Antibody Fv designs against a transcriptional regulator from Actinomycetes

Target sequence: MATDGFDPVIHPPPVLRICAFLEPVREEDFVALRDLLGTSDSTLNHQLETLAAAHYIDQWRFKRMGRNTVRIALSASGRRAFRAHLAALERLVEATPEQRSRNA

Starting Fv, with heavy chain (HC) and light chain (LC) each numbered sequentially: VH: QVQLVQSGAEVKKPGASVKVSCKASGYISTDDKVHWVRQAPGQGLEWMGNIEFEDGYANYAEKFKNRVTMTRDTSISTAYMELSRLRSDDTAVYYCARTNGKLYKFYWGQGTLVTVSS VL: DIVMTQSPLSLPVTPGEPASISCRSSQNLLDLFGKINLEWYLQKPGQSPQLLIYKVSNRFSGVPDRFSGSGSGTDFTLKISRVEAEDVGVYYCFQSEFEPPTFGQGTKVEIK

This is the structural model for those sequences.
Amino acid sequence: MATDGFDPVIHPPPVLRICAFLEPVREEDFVALRDLLGTSDSTLNHQLETLAAAHYIDQWRFKRMGRNTVRIALSASGRRAFRAHLAALERLVEATPEQRSRNA
Amino acid sequence: QVQLVQSGAEVKKPGASVKVSCKASGYISTDDKVHWVRQAPGQGLEWMGNIEFEDGYANYAEKFKNRVTMTRDTSISTAYMELSRLRSDDTAVYYCARTNGKLYKFYWGQGTLVTVSS
Amino acid sequence: DIVMTQSPLSLPVTPGEPASISCRSSQNLLDLFGKINLEWYLQKPGQSPQLLIYKVSNRFSGVPDRFSGSGSGTDFTLKISRVEAEDVGVYYCFQSEFEPPTFGQGTKVEIK
């Protein structure tokens, strides 16, 4: 019951943090996301590839002032999976013996 | 099996507007984008824009940005494209195309001929 | 915008013979993950376009194996190993890596 909606793709802390940064925005630049996370291009790319394999992100490019910019967004399914994962974690916390005792 | 059915052919005068509908039957992924593509007689395919079906966010090609509006009605699985201030060079077949969000593939409507003549 | 340039623009063929269509992009289409969002469509006379190939080389469901796609970076090729009469129509390449997505100008394949 507490594990319904738990997503092992999203749960690892670095991936969870990526989803958390992407959820409140429609899209974000790769470079901005990298800098917000304090990580390297290579590390972020591997983490994003994990999300892409699950179909949880979209990526594309556009040209601005002659430069290519890489954009990342949670897909609709990625947003649903992230929200479901958070709900599953919340249910797990609410089901703890201490939590149930305090709320009962 | 997704099938896309578009509204019928239209004849318009310059300066008028046209609104083309695109109704899907069968299962539709919520990750679906609806693209609008037109084809002038004897010409190639021209992308006009798309709309995210779930939240209604639209992206327009720069050429059409000031004259096109894309909307959708999720309750009847229908997308719409409205082109205003029509000119004779807007005469074309207008297609809707939808992706199944997991497979980067297009399902295409049958096309809607819009003829703009005085 | 990314320009997709097809060659040839007109391709008369004899049934049973091979055919090859080239598509070149104005920018490298390699995405962040080493994949390329390049598709091929066929528009038969009087019909809507239909998807043949996605991600350079993957045949869409129901597409005969005489169709194959290849390429990398900026240069892409669609091959028909043995052309059949039902293969006539206009072939388009299409990129969706860069916004806005863009089509090539089309290659008309017809029986000579």
């Amino acid at each position: 019951m507490a594990t319904d909606g738990f997503d092992p793709v999203i749960h690892p802390p670095p991936v969870l943090r990526i989803c958390a940064f992407l959820e409140p925005v429609r899209e974000e630049d790769f470079v901005a996301l990298r800098d917000l996370l304090g990580t390297s291009d290579s590390t972020l790319n591997h983490q994003l590839e994990t999300l892409a394999a699950a179909h949880y992100i979209d990526q594309w490019r556009f040209k601005r002032m002659g430069r290519n910019t890489v954009r990342i967004a949670l897909s609709a399914s990625g947003r649903r999976a992230f929200r479901a994962h958070l709900a599953a974690l919340e249910r797990l916390v609410e089901a703890t013996p201490e939590q149930r005792s305090r709320n009962a | 099996q997704v099938q896309l059915v578009q509204s019928g052919a239209e004849v318009k005068k310059p300066g008028a507007s046209v609104k083309v509908s695109c109704k899907a039957s069968g299962y539709i992924s919520t990750d679906d984008k609806v693209h609008w593509v037109r084809q002038a007689p004897g010409q190639g395919l021209e992308w006009m824009g798309n709309i995210e079906f779930e939240d209604g966010y639209a992206n327009y090609a720069e050429k059409f940005k000031n004259r096109v509006t894309m909307t959708r009605d999720t309750s009847i699985s229908t997308a719409y494209m409205e082109l205003s201030r029509l000119r004779s060079d807007d005469t074309a077949v207008y297609y809707c195309a939808r992706t199944n969000g997991k497979l980067y593939k297009f399902y295409w409507g049958q096309g809607t001929l819009v003829t703009v003549s005085s | 915008d990314i320009v997709m340039t097809q060659s040839p623009l007109s391709l008369p063929v004899t049934p049973g013979e091979p055919a090859s269509i080239s598509c070149r992009s104005s920018q490298n289409l390699l995405d962040l993950f080493g994949k390329i969002n390049l598709e091929w469509y066929l528009q038969k006379p009087g019909q809507s376009p239909q998807l043949l190939i996605y991600k350079v080389s993957n045949r869409f469901s129901g597409v005969p194996d005489r169709f194959s796609g290849s390429g990398s970076g900026t240069d892409f090729t669609l091959k028909i190993s043995r052309v059949e009469a039902e293969d006539v129509g206009v072939y388009y390449c299409f990129q969706s890596e860069f916004e806005p997505p863009t089509f090539g100008q089309g290659t008309k394949v017809e029986i000579k």

All structures and binding effects described here were predicted by computation, and none was measured.

Design 1. The starting Fv, the first reference, received LC p.Leu32Thr + p.Glu97Asp. Leu32, in CDR-L1, packed against target Phe30, Asn45 and Gln59, and its backbone hydrogen-bonded to the latter two. Glu97, in CDR-L3, hydrogen-bonded to target Gln59 and held Arg61 through packing, a salt bridge and a backbone hydrogen bond. With both substitutions, the reference remained by far the better predicted binder. The variant could not be placed reliably on the target. Shorter side chains may have fallen short of their partners, but the two effects could not be separated.

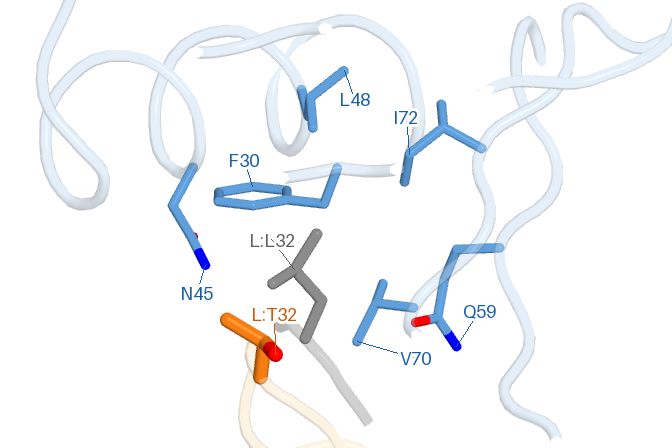
LC p.Leu32Thr overlaid on the reference pose near target Phe30, Asn45 and Gln59, with the old side chain gray, the new one orange and target residues blue. Each close-up shows one of several predicted models, with close polar atoms joined by dashes; the text goes by what most predictions agree on, which may be fewer bonds.

Design 2. LC p.Leu32His was made alone, at the leucine lying against target Phe30, Asn45 and Gln59. Grafting it onto the reference greatly loosened the predicted grip. No trustworthy pose emerged. A flat, polar imidazole probably suited this site less well than a branched hydrocarbon.

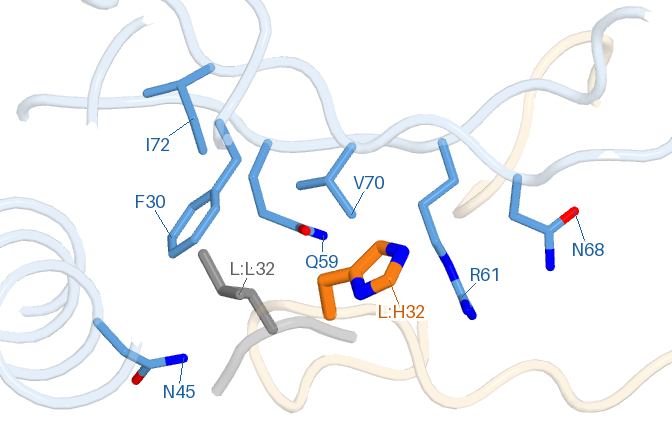
LC p.Leu32His overlaid on the reference pose, with target Phe30, Asn45, Gln59 and Arg61.

Design 3. HC p.Asp55Trp + LC p.Phe33Asn changed both chains. Asp55, in CDR-H2, formed a salt bridge with Arg26 in a target loop. Phe33, in CDR-L1, rested on Leu48, Glu49 and Ala52 of a target helix and on Gln59 of a strand. According to the prediction, this variant bound far worse than the reference. Its placement was uncertain. Losing the charge pair, the aromatic packing or both could have been responsible.

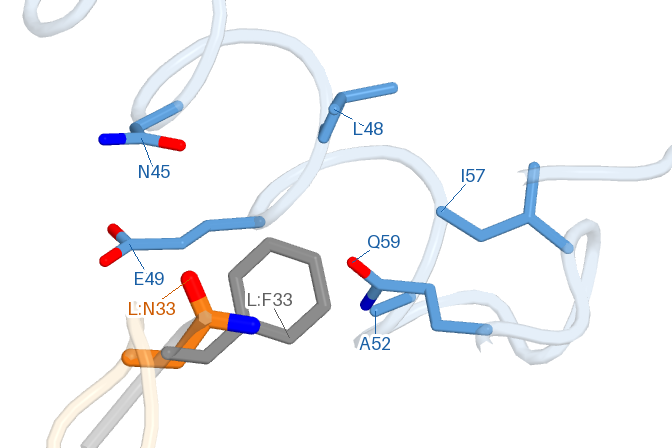
LC p.Phe33Asn beside target Leu48, Glu49, Ala52 and Gln59.

Design 4. Next came HC p.Asp31Thr + LC p.Leu30Lys. Asp31, in CDR-H1, packed on target Ser77, hydrogen-bonded to its backbone and paired with Arg80. Leu30, in CDR-L1, made a backbone hydrogen bond to target Arg61. What the pair did was sharply reduce predicted binding. No dependable complex was obtained. Removing an acid near one arginine and adding a base near another may both have been unfavorable.

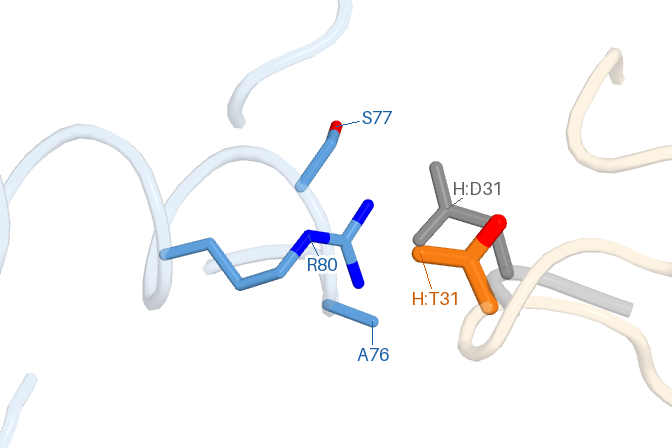
HC p.Asp31Thr overlaid on the reference pose, with target Ala76, Ser77 and Arg80.

Design 5. LC p.Phe33Val replaced only the ring that covered target Leu48, Glu49, Ala52 and Gln59. Computed binding after this substitution was much weaker. The model gave no clear binding mode. Valine is hydrophobic but small, and probably could not span the same helical surface.

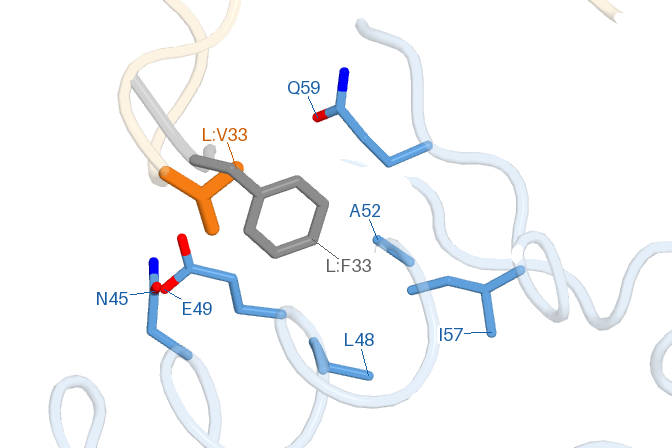
LC p.Phe33Val overlaid on the reference pose, with target Leu48, Glu49, Ala52 and Gln59.

Design 6. LC p.Phe33Tyr added a hydroxyl to that same ring on the target helix. The reference was predicted to be much the better binder. Again the pose was unresolved. Aromatic character was apparently not enough, perhaps because the hydroxyl lacked room or a polar partner.

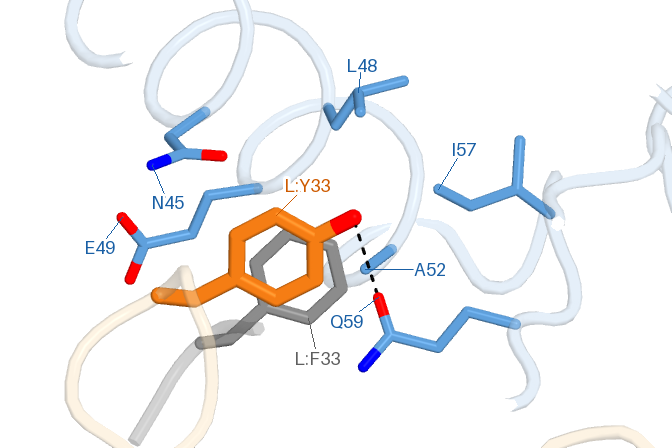
LC p.Phe33Tyr near target Leu48, Glu49, Ala52 and Ile57.

Design 7. LC p.Leu32Arg put a long, charged side chain where leucine met target Phe30, Asn45 and Gln59. Introducing it severely weakened the modelled grip, and no new contacts could be assigned. Together with the histidine result, this suggested a site that favored compact, nonpolar packing.

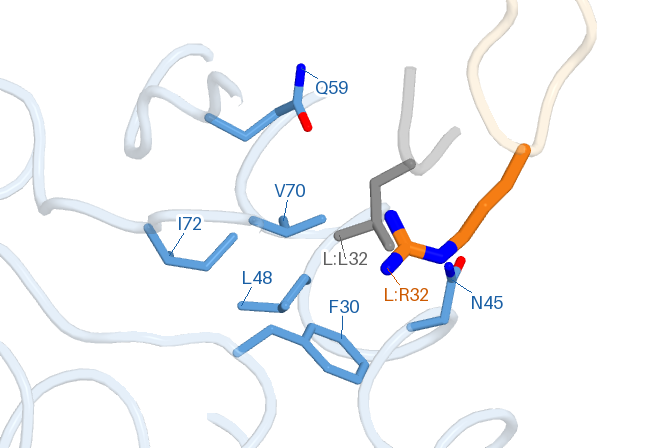
LC p.Leu32Arg overlaid on the reference pose, with target Phe30, Asn45, Leu48 and Gln59.

Design 8. HC p.Asp55Pro + LC p.Leu29Ser altered the partner of target Arg26 and a CDR-L1 leucine that only grazed target Arg61. The prediction had this variant binding far worse than the reference, without a credible pose. Proline restricts the backbone, and Leu29 may have supported its own loop, so either substitution could have disturbed a loop's shape.

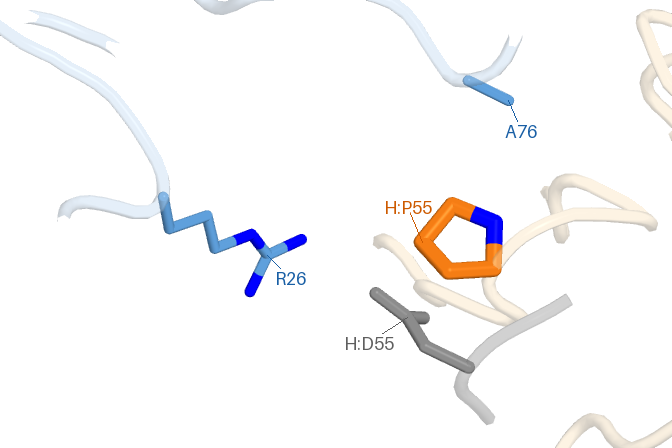
HC p.Asp55Pro with target Arg26 and Ala76.

Design 9. HC p.Asp55Tyr + LC p.Phe33Trp placed large aromatics at the salt bridge to target Arg26 and at the contact with target Leu48, Glu49, Ala52 and Gln59. Their combined effect was a steep fall in predicted binding. The complex could not be modelled with confidence. Tryptophan may have been too bulky for position 33, although the HC substitution could also have contributed.

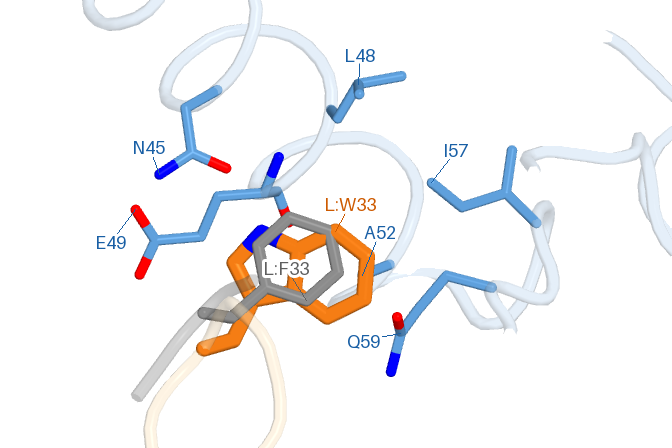
LC p.Phe33Trp beside target Leu48, Glu49, Ala52 and Gln59.

Design 10. LC p.Phe98Trp enlarged a CDR-L3 ring that packed on Arg61, Phe62 and Asn68 in the target's strands. Predicted binding afterwards was stronger, and this design became the reference. Tryptophan kept those contacts and also reached target Lys63. The broader indole probably covered more surface, outweighing the loss of hydrogen bonds from HC Thr30 to target Arg80 and LC Asn28 to target Arg61, and of the salt bridge from HC Glu52 to target Arg26.

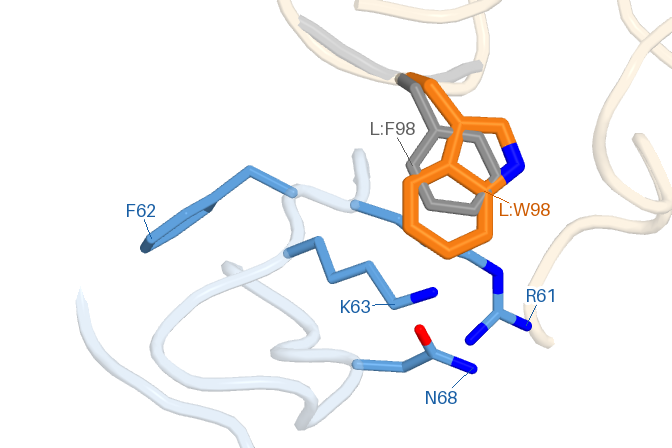
LC p.Phe98Trp with target Arg61, Phe62, Lys63 and Asn68.

Design 11. LC p.Phe33Leu was made on the new reference, in which Phe33 touched target Leu48, Glu49, Ala52 and Ile57. The reference stayed far ahead as a predicted binder. The variant had no well-defined pose. Since valine, tyrosine and leucine had each fared badly alone, the site seemed to require phenylalanine's particular size, flatness and nonpolarity.

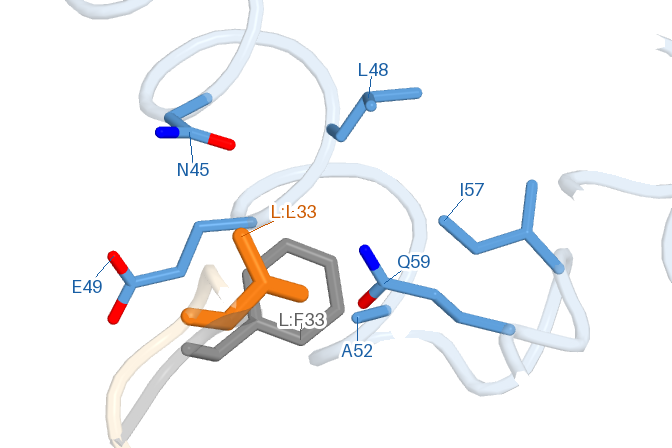
LC p.Phe33Leu near target Leu48, Glu49, Ala52 and Ile57.

Design 12. HC p.Leu103Phe changed a CDR-H3 residue that had no persistent contact with the target. Grafting it onto the reference left the predicted grip about the same, and it was not carried forward. Phenylalanine likewise made no lasting contact, which probably explained the indifference. Elsewhere, the hydrogen bond from HC Thr30 to target Arg80 reappeared.

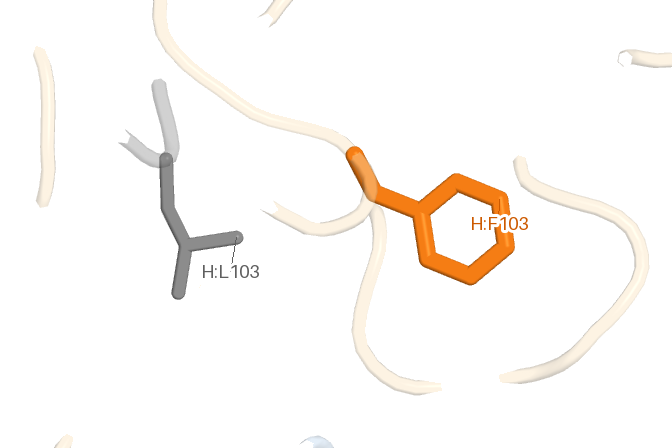
HC p.Leu103Phe, with the earlier binder overlaid on the new pose and no target residue near enough to draw.

Design 13. LC p.Asp31Ser altered a CDR-L1 residue that only brushed target Gln59 and Arg61. According to the prediction, the variant bound far worse than the reference. Serine brushed the same residues, but LC Leu32 lost its backbone hydrogen bond to target Asn45, while LC Phe33 gained packing on Gln59. Direct contacts hardly explained so large an effect, and aspartate may instead have helped to position its neighbors.

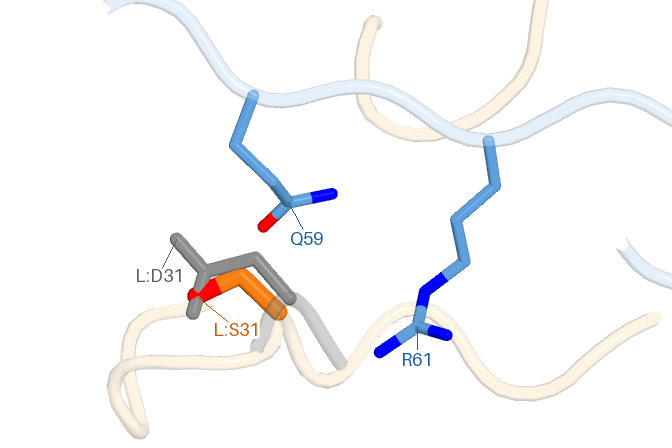
LC p.Asp31Ser with target Gln59 and Arg61.

Design 14. LC p.Glu99Arg reversed a charge in CDR-L3. Glu99 packed on target Trp60, hydrogen-bonded to it, and made a backbone-to-backbone hydrogen bond with Arg61. What the substitution did was boost predicted binding, so it joined Trp98 in the reference. Arginine kept the packing and backbone bond but lost the hydrogen bond to Trp60. Arginine can lie favorably against an indole, though the contacts alone did not explain the gain.

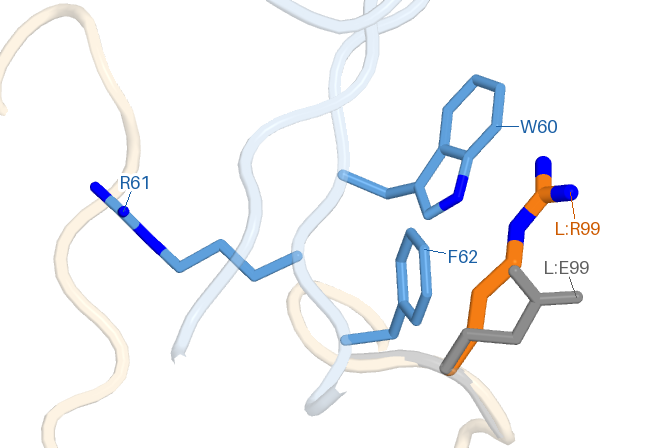
LC p.Glu99Arg beside target Trp60, Arg61 and Phe62.

Design 15. HC p.Thr30Glu + p.Asp55Leu replaced a CDR-H1 threonine that hydrogen-bonded to target Arg80 in this model and the aspartate paired with target Arg26. Computed binding after the two substitutions was stronger, and both entered the reference. Glu30 packed on target Ala76, Ser77 and Arg80 and formed a salt bridge with Arg80, while HC Glu54 lost its own. Leu55 packed on target Ala76 and Arg79. HC Asp31 gained hydrogen bonds to target Ser77 and the Ala76 backbone, and the HC Ala58 backbone gained one to target Arg26. Closer engagement of this helix plausibly helped, but neither substitution was tested alone. The Asp55 salt bridge had proved dispensable, at least in this setting.

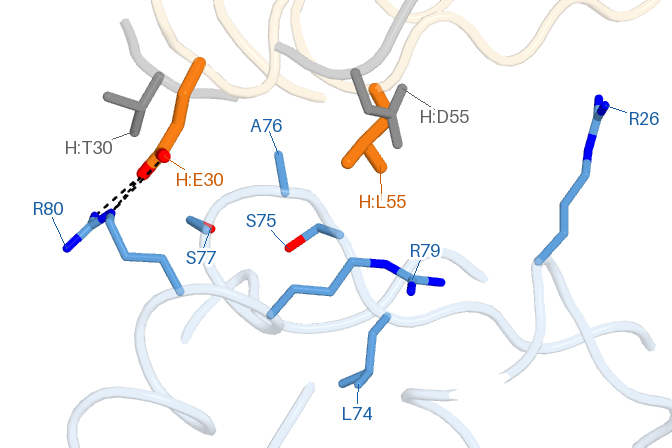
HC p.Thr30Glu + p.Asp55Leu with target Arg26, Ala76, Ser77, Arg79 and Arg80.

Design 16. HC p.Glu30Ser shortened the side chain that packed on target Ala76, Ser77 and Arg80 and paired with Arg80. The variant roughly matched the reference as a predicted binder and was not adopted. Serine made only a hydrogen bond to Arg80. Glutamate's charge and packing therefore seemed unnecessary, which hinted, without proving it, that Leu55 had mattered more in design 15.

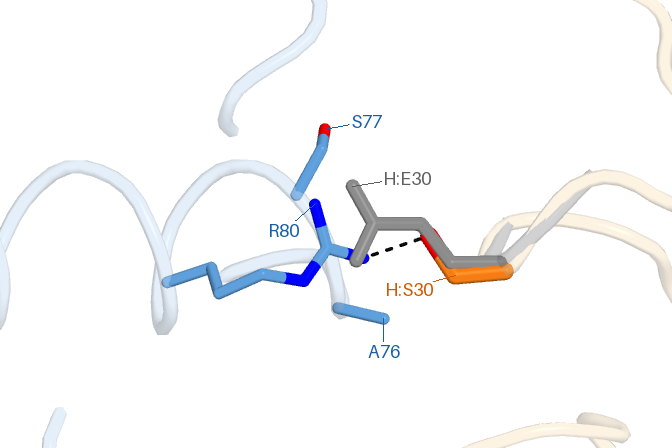
HC p.Glu30Ser with target Ala76, Ser77 and Arg80.

The best overall was design 15, carrying HC p.Thr30Glu + p.Asp55Leu and LC p.Phe98Trp + p.Glu99Arg. It had a confidently modelled interface and was predicted to bind far better than the starting Fv.

Final sequence: VH: QVQLVQSGAEVKKPGASVKVSCKASGYISEDDKVHWVRQAPGQGLEWMGNIEFELGYANYAEKFKNRVTMTRDTSISTAYMELSRLRSDDTAVYYCARTNGKLYKFYWGQGTLVTVSS VL: DIVMTQSPLSLPVTPGEPASISCRSSQNLLDLFGKINLEWYLQKPGQSPQLLIYKVSNRFSGVPDRFSGSGSGTDFTLKISRVEAEDVGVYYCFQSEWRPPTFGQGTKVEIK

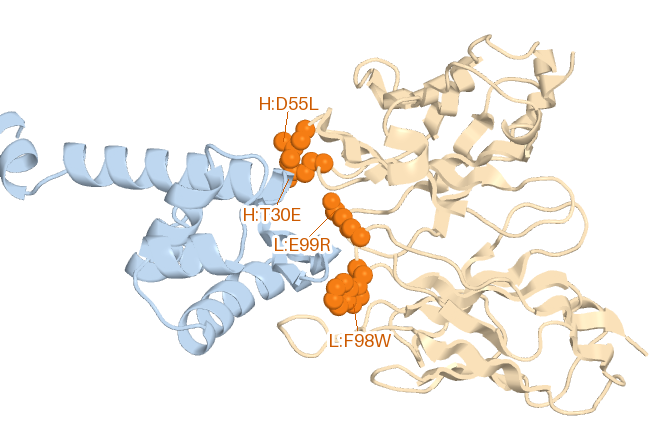
The whole final complex, with the target pale blue, the binder pale orange and side chains that differ from the start shown as orange spheres.

On the LC, the predictions favored a closely fitted nonpolar pair in CDR-L1: Leu32 against target Phe30, Asn45 and Gln59, and Phe33 against target Leu48, Glu49, Ala52 and Ile57, with LC Asp31 retained beside them. Along the target strand from Gln59 to Phe62, they favored a large aromatic at LC 98 and arginine over glutamate at LC 99. LC Glu97 maintained its salt bridge and backbone bond to target Arg61, although it was never varied alone.

On the HC, the predictions favored engaging the target helix from Ala76 to Arg80, with a hydrogen-bonding Asp31, a nonpolar Leu55 and either glutamate or serine at position 30. They gave no reason to enlarge HC 103, which lacked steady target contact. Above all, they argued against polar or charged replacements at LC 32, against shrinking, enlarging or hydroxylating LC Phe33, and against assuming that a lightly contacting residue such as LC Asp31 was free to change.